# Design review: a minibinder against a bacterial putative pterin-4-alpha-carbinolamine dehydratase

Target sequence: MSNLSDKKCIPCHDKSIRPLSSDKVSELLTEVRGWSIVPGGQKIEKQWIVKDFVTAVKFLNEITDVAEEEGHHPDILIENFNHVKVMFYTHNVGGLTENDFIMAAKVDKLFLWNR

Starting binder sequence: NNLSEEEQRRQEEYYIIFQNMLDYYLKIESEEEREKFLREGIKEFDLTIDDVELVLENIDDLDEEMREILRALIEALQ

Modelled complex:
Amino acid sequence: MSNLSDKKCIPCHDKSIRPLSSDKVSELLTEVRGWSIVPGGQKIEKQWIVKDFVTAVKFLNEITDVAEEEGHHPDILIENFNHVKVMFYTHNVGGLTENDFIMAAKVDKLFLWNR
Amino acid sequence: NNLSEEEQRRQEEYYIIFQNMLDYYLKIESEEEREKFLREGIKEFDLTIDDVELVLENIDDLDEEMREILRALIEALQ
Repeated sequence: MSNLSDKKCIPCHDKSIRPLSSDKVSELLTEVRGWSIVPGGQKIEKQWIVKDFVTAVKFLNEITDVAEEEGHHPDILIENFNHVKVMFYTHNVGGLTENDFIMAAKVDKLFLWNR
Repeated sequence: NNLSEEEQRRQEEYYIIFQNMLDYYLKIESEEEREKFLREGIKEFDLTIDDVELVLENIDDLDEEMREILRALIEALQ
């Protein structure tokens, strides 16, 4: 079980938040299976194929609850009615932070519990 | 690799489904709960042995964990 999903996001306006090094990104990627670096190196993404559109929207609503609680929000795409793509990045620093990986781990936990 | 364009699309979609299943499968410690999870996934996606074999037999660089769950799915489908 990954410890990332138990962590709290640092508010994005916090002056101490800084982009992660490439070494740290590589390390954190090993803790969130199925997430990959988007070309350009500033985002991570993962895709799910779910049963139907209702399930896709339900998953999106569950992600919404976590994103609101943590104050760190994804880009989300539902296409082809049942394909869900989720992307994280930290806009204020122009790259990836630990918050992006914390959120990835929390999203992974949501899918596994409710399907 | 002589898959038609439709077969390649199906393979890519099933690969994603199986990767989603693998993420959860690896966290399950009990063999009984793993078997239950596999059967639930089979029903949810109406999986067939052909679906699983499309991925298992046609993607050369599958890691061992993916191969394990695909073989477990075939066993559960029998």

All structures and binding changes described here were predicted by computation, and none was observed in an experiment.

## 1. K27H/E44N/E65K

As a result of K27H/E44N/E65K, predicted affinity was neither gained nor lost, and the starting design remained the incumbent. Binder position 27 had no stable target contact either way, and N44 in helix 2 lay against target K51 as E44 had. In helix 4, K65 gave up a salt bridge to target R33, which also lost contact with binder L26, at no apparent net cost.

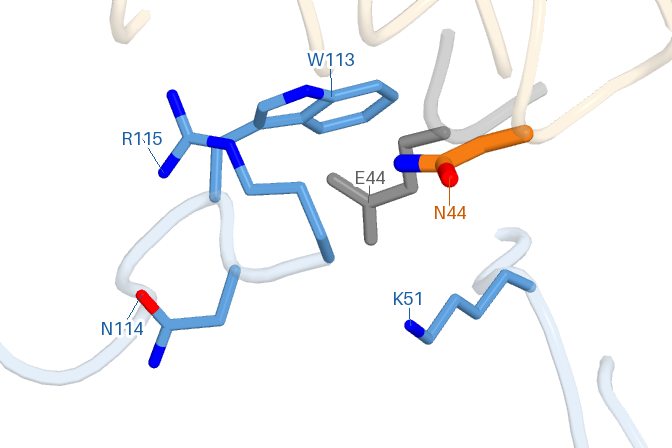
E44N beside target K51 and W113, with the old side chain gray, the new one orange and target residues blue. Here and below, any dashes link polar atoms that lie close in one sampled model; a bond that most other predictions lack is treated as absent in the text.

## 2. E65A

With E65A, modelled binding held steady, and the edit was not kept. Alanine only grazed target R33, where glutamate had formed a salt bridge, and binder D23 came near the like-charged target D108. The ion pair from helix 4 therefore appeared dispensable.

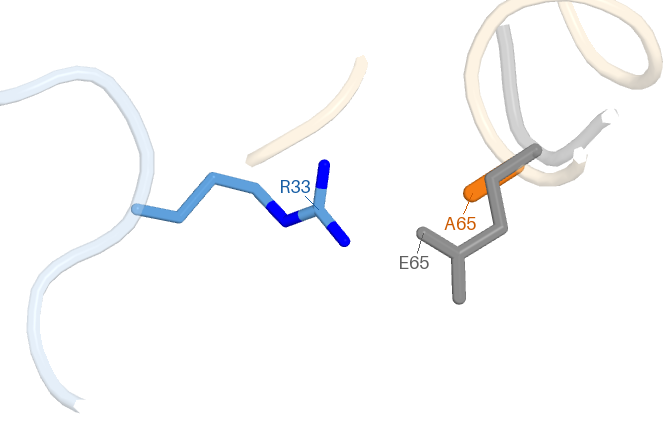
E65A beside target R33.

## 3. I28M/D63E

The prediction placed I28M/D63E above the incumbent, and both loop edits were carried forward. Binder D63 had only brushed target R33, whereas E63, longer by one methylene, formed a salt bridge with it. Position 28 still had no lasting target contact, while binder E44 gained one with target W113. The extra reach at 63 was a plausible cause, though neither edit was tested alone.

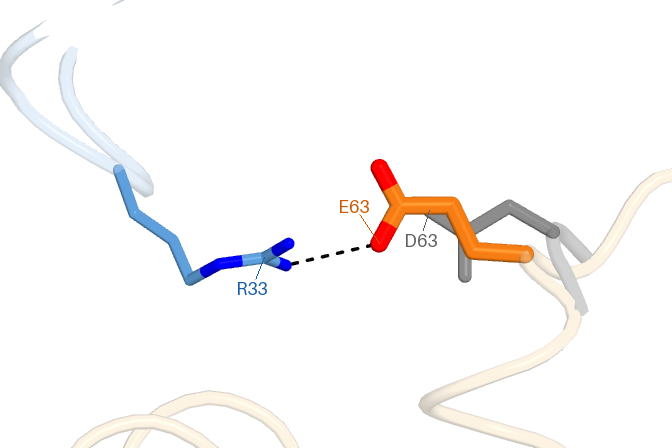
D63E beside target R33.

## 4. I17K

As a result of I17K, much predicted affinity was lost, and the incumbent stood. Both side chains reached from helix 1 to target I49, but lysine probably paid a penalty for bringing a charge to a hydrophobic contact. Elsewhere, binder Y24 gained contacts with target W113, while binder D23 lost its packing against target R33 and binder E44 left target K51 and W113.

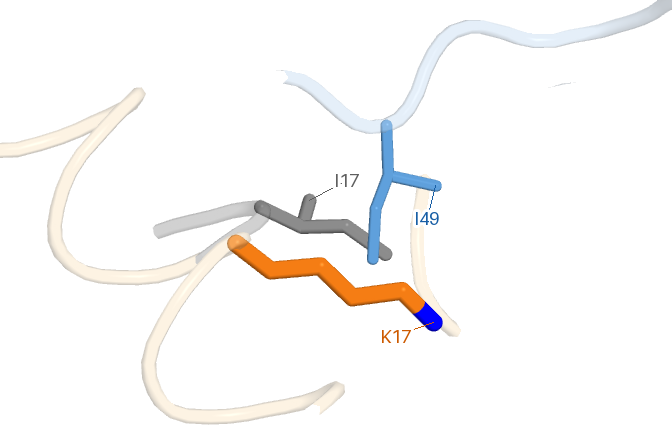
I17K beside target I49.

## 5. E13R/N20E/E65A

With E13R/N20E/E65A, predicted binding weakened sharply, and the variant could not be placed reliably on the target. In the incumbent, binder E13 rested on target I49 and H83, while binder N20 hydrogen-bonded to the backbone of target Q47 and I49. Glutamate lacks asparagine's side-chain donor, which made N20E a suspect. E65A had been harmless alone, but the charge reversal at 13 may have contributed.

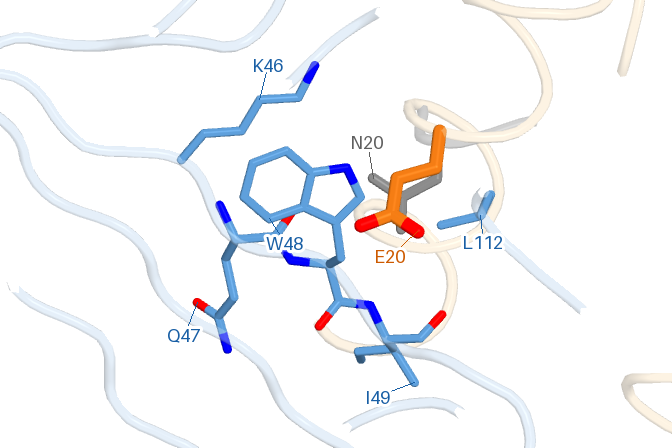
N20E laid onto the earlier design's pose, beside target Q47, W48 and I49.

## 6. I16Y/D23Q

Modelling put I16Y/D23Q far below the incumbent and gave no trustworthy bound arrangement. Binder I16 had nestled against target Q47, W48 and I49, and binder D23 had paired with target K46. Tyrosine may have been too bulky for the first site, and glutamine removed the charge at the second. The effects of these two helix 1 edits could not be separated.

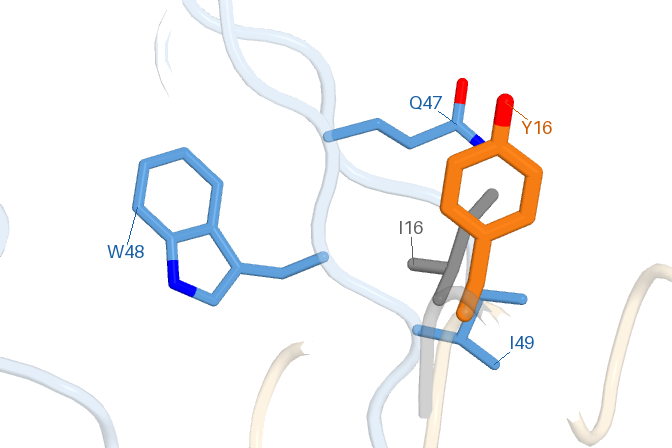
I16Y beside target Q47, W48 and I49.

## 7. N20Q/Y24M/E44K

N20Q/Y24M/E44K cost a great deal of computed affinity and left the binding mode uncertain. Glutamine kept the amide of binder N20, but its length may have misaligned the hydrogen bonds to the target backbone. Y24M removed a ring that had met target L112, and E44K put a positive charge at a position that had contacted target K51. Any of the three could have hurt.

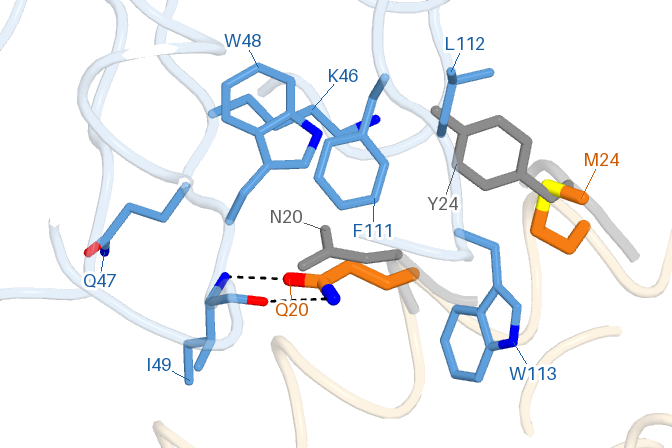
N20Q and Y24M with target Q47, W48, I49, F111, L112 and W113.

## 8. Y24F

With Y24F, predicted binding improved, and the variant became the incumbent. The helix 1 tyrosine had hydrogen-bonded to the backbone of target L110 and leaned on target L112. Phenylalanine gave up that bond but lay along target K109, L110, F111 and L112, suggesting that the ring seated better without its hydroxyl. Binder N20 also reached target L112, and binder E40 gained a salt bridge to target R115.

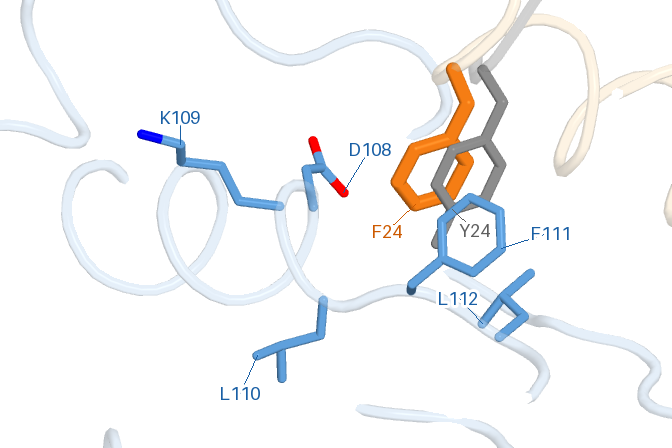
Y24F beside target residues D108 through L112.

## 9. Q19S/L26I/E64P

Q19S/L26I/E64P came out above the incumbent in the prediction, and all three edits were kept. In helix 1, Q19 had simply rested against target R33, whereas S19 hydrogen-bonded to it through both backbone and side chain. Binder I26 skimmed that arginine as L26 had, position 64 in helix 4 stayed off the interface, and N20 lost its contact with target L112. The new hydrogen bonds offered the most direct explanation, but no variant isolated Q19S.

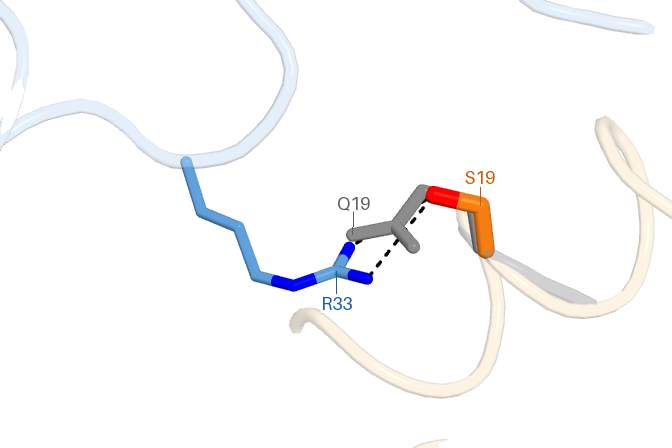
Q19S beside target R33.

## 10. L38V

As a result of L38V, expected affinity neither rose nor fell appreciably, and leucine was retained. Neither side chain at this helix 2 position engaged the target consistently, which fitted the lack of an effect.

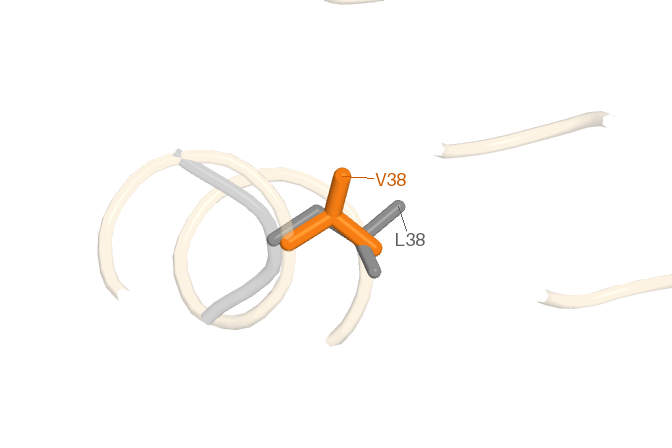
L38V, with no target residue near enough to be drawn.

## 11. I17L/D23Y/F37I

With I17L/D23Y/F37I, modelled binding weakened greatly, and no dependable complex emerged. In the incumbent, binder D23 formed salt bridges with both target R33 and K46, which a neutral tyrosine could not replace. The other edits reshaped hydrophobic side chains, binder I17 at target I49 and binder F37 at target W113, so the damage could not be assigned to charge alone.

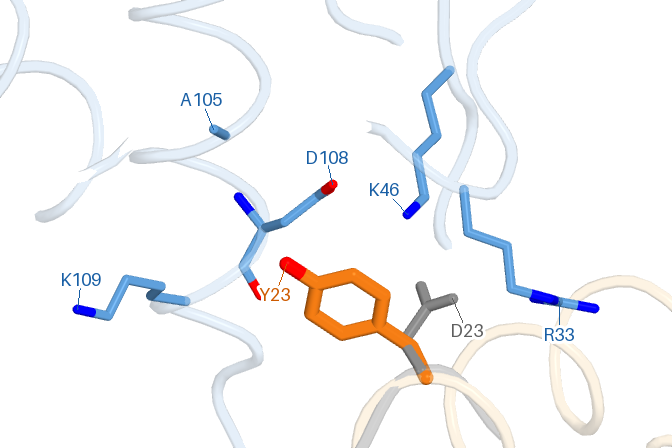
D23Y laid onto the earlier design's pose, beside target R33, K46 and D108.

## 12. I16A/G41P

The calculation ranked I16A/G41P far below the incumbent, with its placement on the target unresolved. Alanine removed most of the side chain that had covered target Q47, W48 and I49. Binder G41 had made only a glancing contact with target W113, but proline there may have distorted helix 2. Either edit could have accounted for the drop.

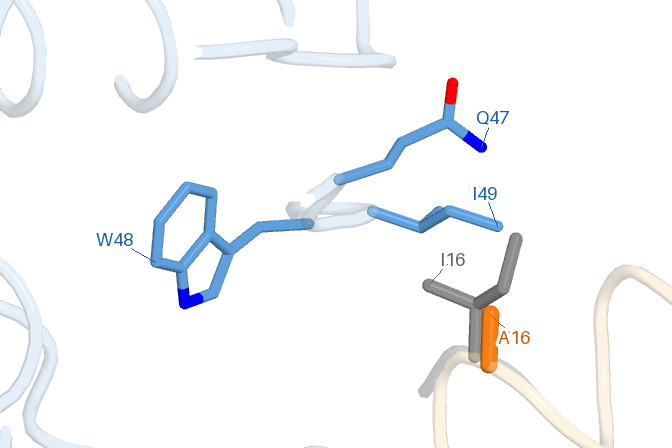
I16A beside target Q47, W48 and I49.

## 13. N20E/F37L/E40K

As a result of N20E/F37L/E40K, predicted affinity fell steeply, and the binder shifted on the target. Binder E20 lost the hydrogen bonds to the backbone of target Q47 and I49, binder I16 left target Q47 and W48, and binder D23 parted from target K46.

In helix 2, L37 still met target W113, while K40 traded the salt bridge with target R115 for hydrogen bonds to the backbone of target L112 and R115. New contacts near the target's C-terminus apparently could not make up for the loosened hold on its strand.

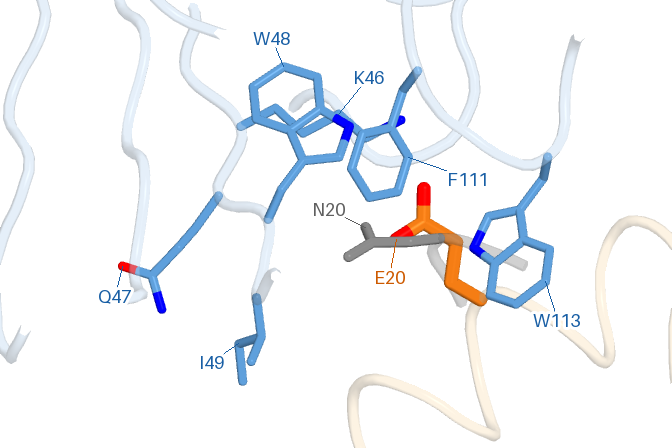
N20E with target Q47, W48, I49, F111 and W113.

## 14. E13K/F37Q/E44D

With E13K/F37Q/E44D, computed binding weakened, and the incumbent stayed. Binder K13 still lay on target I49, and binder F45 gained contacts with target I49 and K51. However, both the polar Q37 and the shorter D44 lost touch with target W113. Reduced cover of that tryptophan by helix 2 was a likely cause, although the charge reversal at 13 could not be excluded.

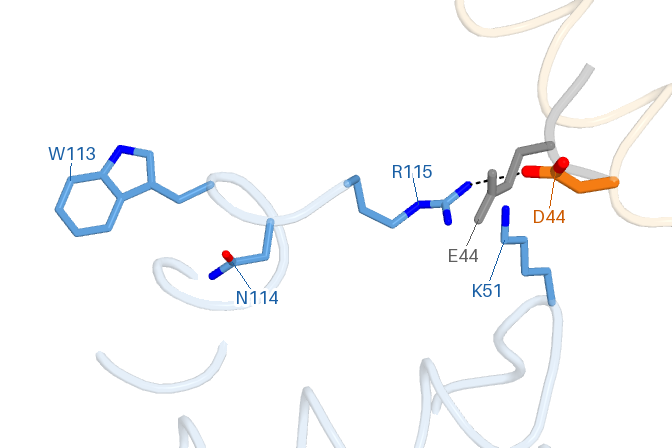
E44D beside target K51 and W113.

## 15. S19E/G41A/K43E

The prediction put S19E/G41A/K43E far below the incumbent. Binder E19 sat against target G34 and lost serine's hydrogen bonds to target R33, despite its complementary charge. In helix 2, A41 pressed on target W113, E44 lost contact with that tryptophan, and position 43 remained uninvolved. The missing hydrogen bonds, crowding from the new methyl group, or both may have been responsible.

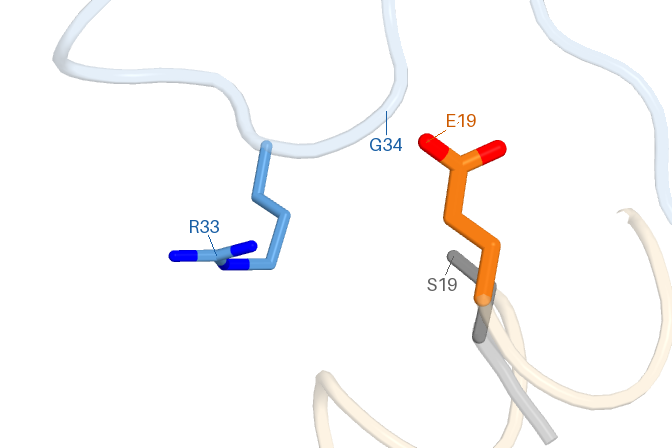
S19E beside target R33 and G34.

## 16. F24M

As a result of F24M, predicted affinity was lost, and phenylalanine was retained. Its ring had lain against target K109 and F111, whereas methionine met target F111, L112 and W113, and binder E40 gained a hydrogen bond to target N114. A rigid, flat ring probably fitted this surface better than a flexible chain, even one that found new partners.

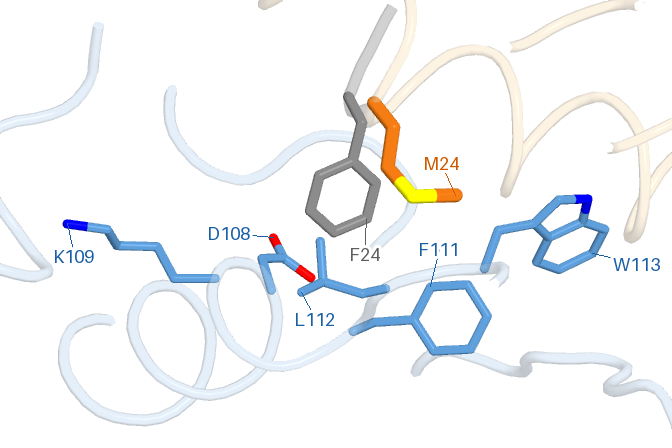
F24M beside target K109, F111, L112 and W113.

## The best design and what the predictions favored

The best design was variant 9, which carried Q19S/Y24F/L26I/I28M/D63E/E64P. It was predicted to bind far better than the start, with a confidently modelled interface.

Final binder sequence: NNLSEEEQRRQEEYYIIFSNMLDFYIKMESEEEREKFLREGIKEFDLTIDDVELVLENIDDLEPEMREILRALIEALQ

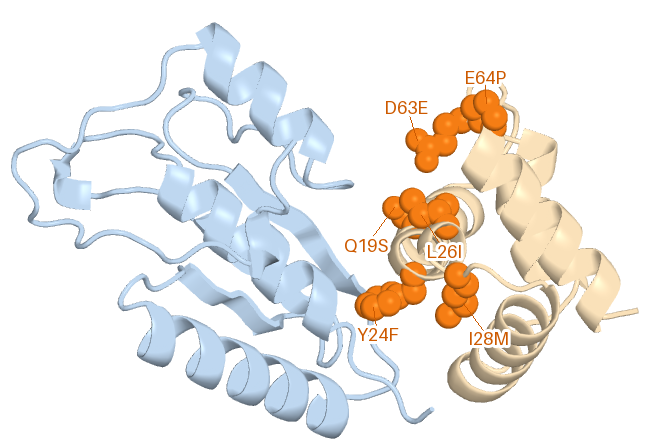
The whole final complex, with the target pale blue, the binder pale orange and side chains that differ from the start as orange spheres.

The predictions favored laying helix 1 along the target strand Q47–I49, with binder I16 and I17 providing aliphatic packing and N20 hydrogen-bonding to the backbone. Around target R33, they favored a small hydrogen-bonding serine at binder position 19 and acids at 23 and 63, with D23 also pairing with target K46. The acid at binder position 65 was optional.

Near the target's C-terminus, binder position 24 did better with phenylalanine than with tyrosine or methionine, both comparisons resting on single edits. Binder M21, F37, E44 and F45 gathered around target W113, and binder E40 paired with target R115.

The predictions argued directly against lysine at binder position 17. Every variant that replaced binder I16, N20, D23, F37 or G41 also fared worse, as did the one with glutamate at 19. Those edits always came with others, so they marked positions to treat with caution rather than individually established requirements.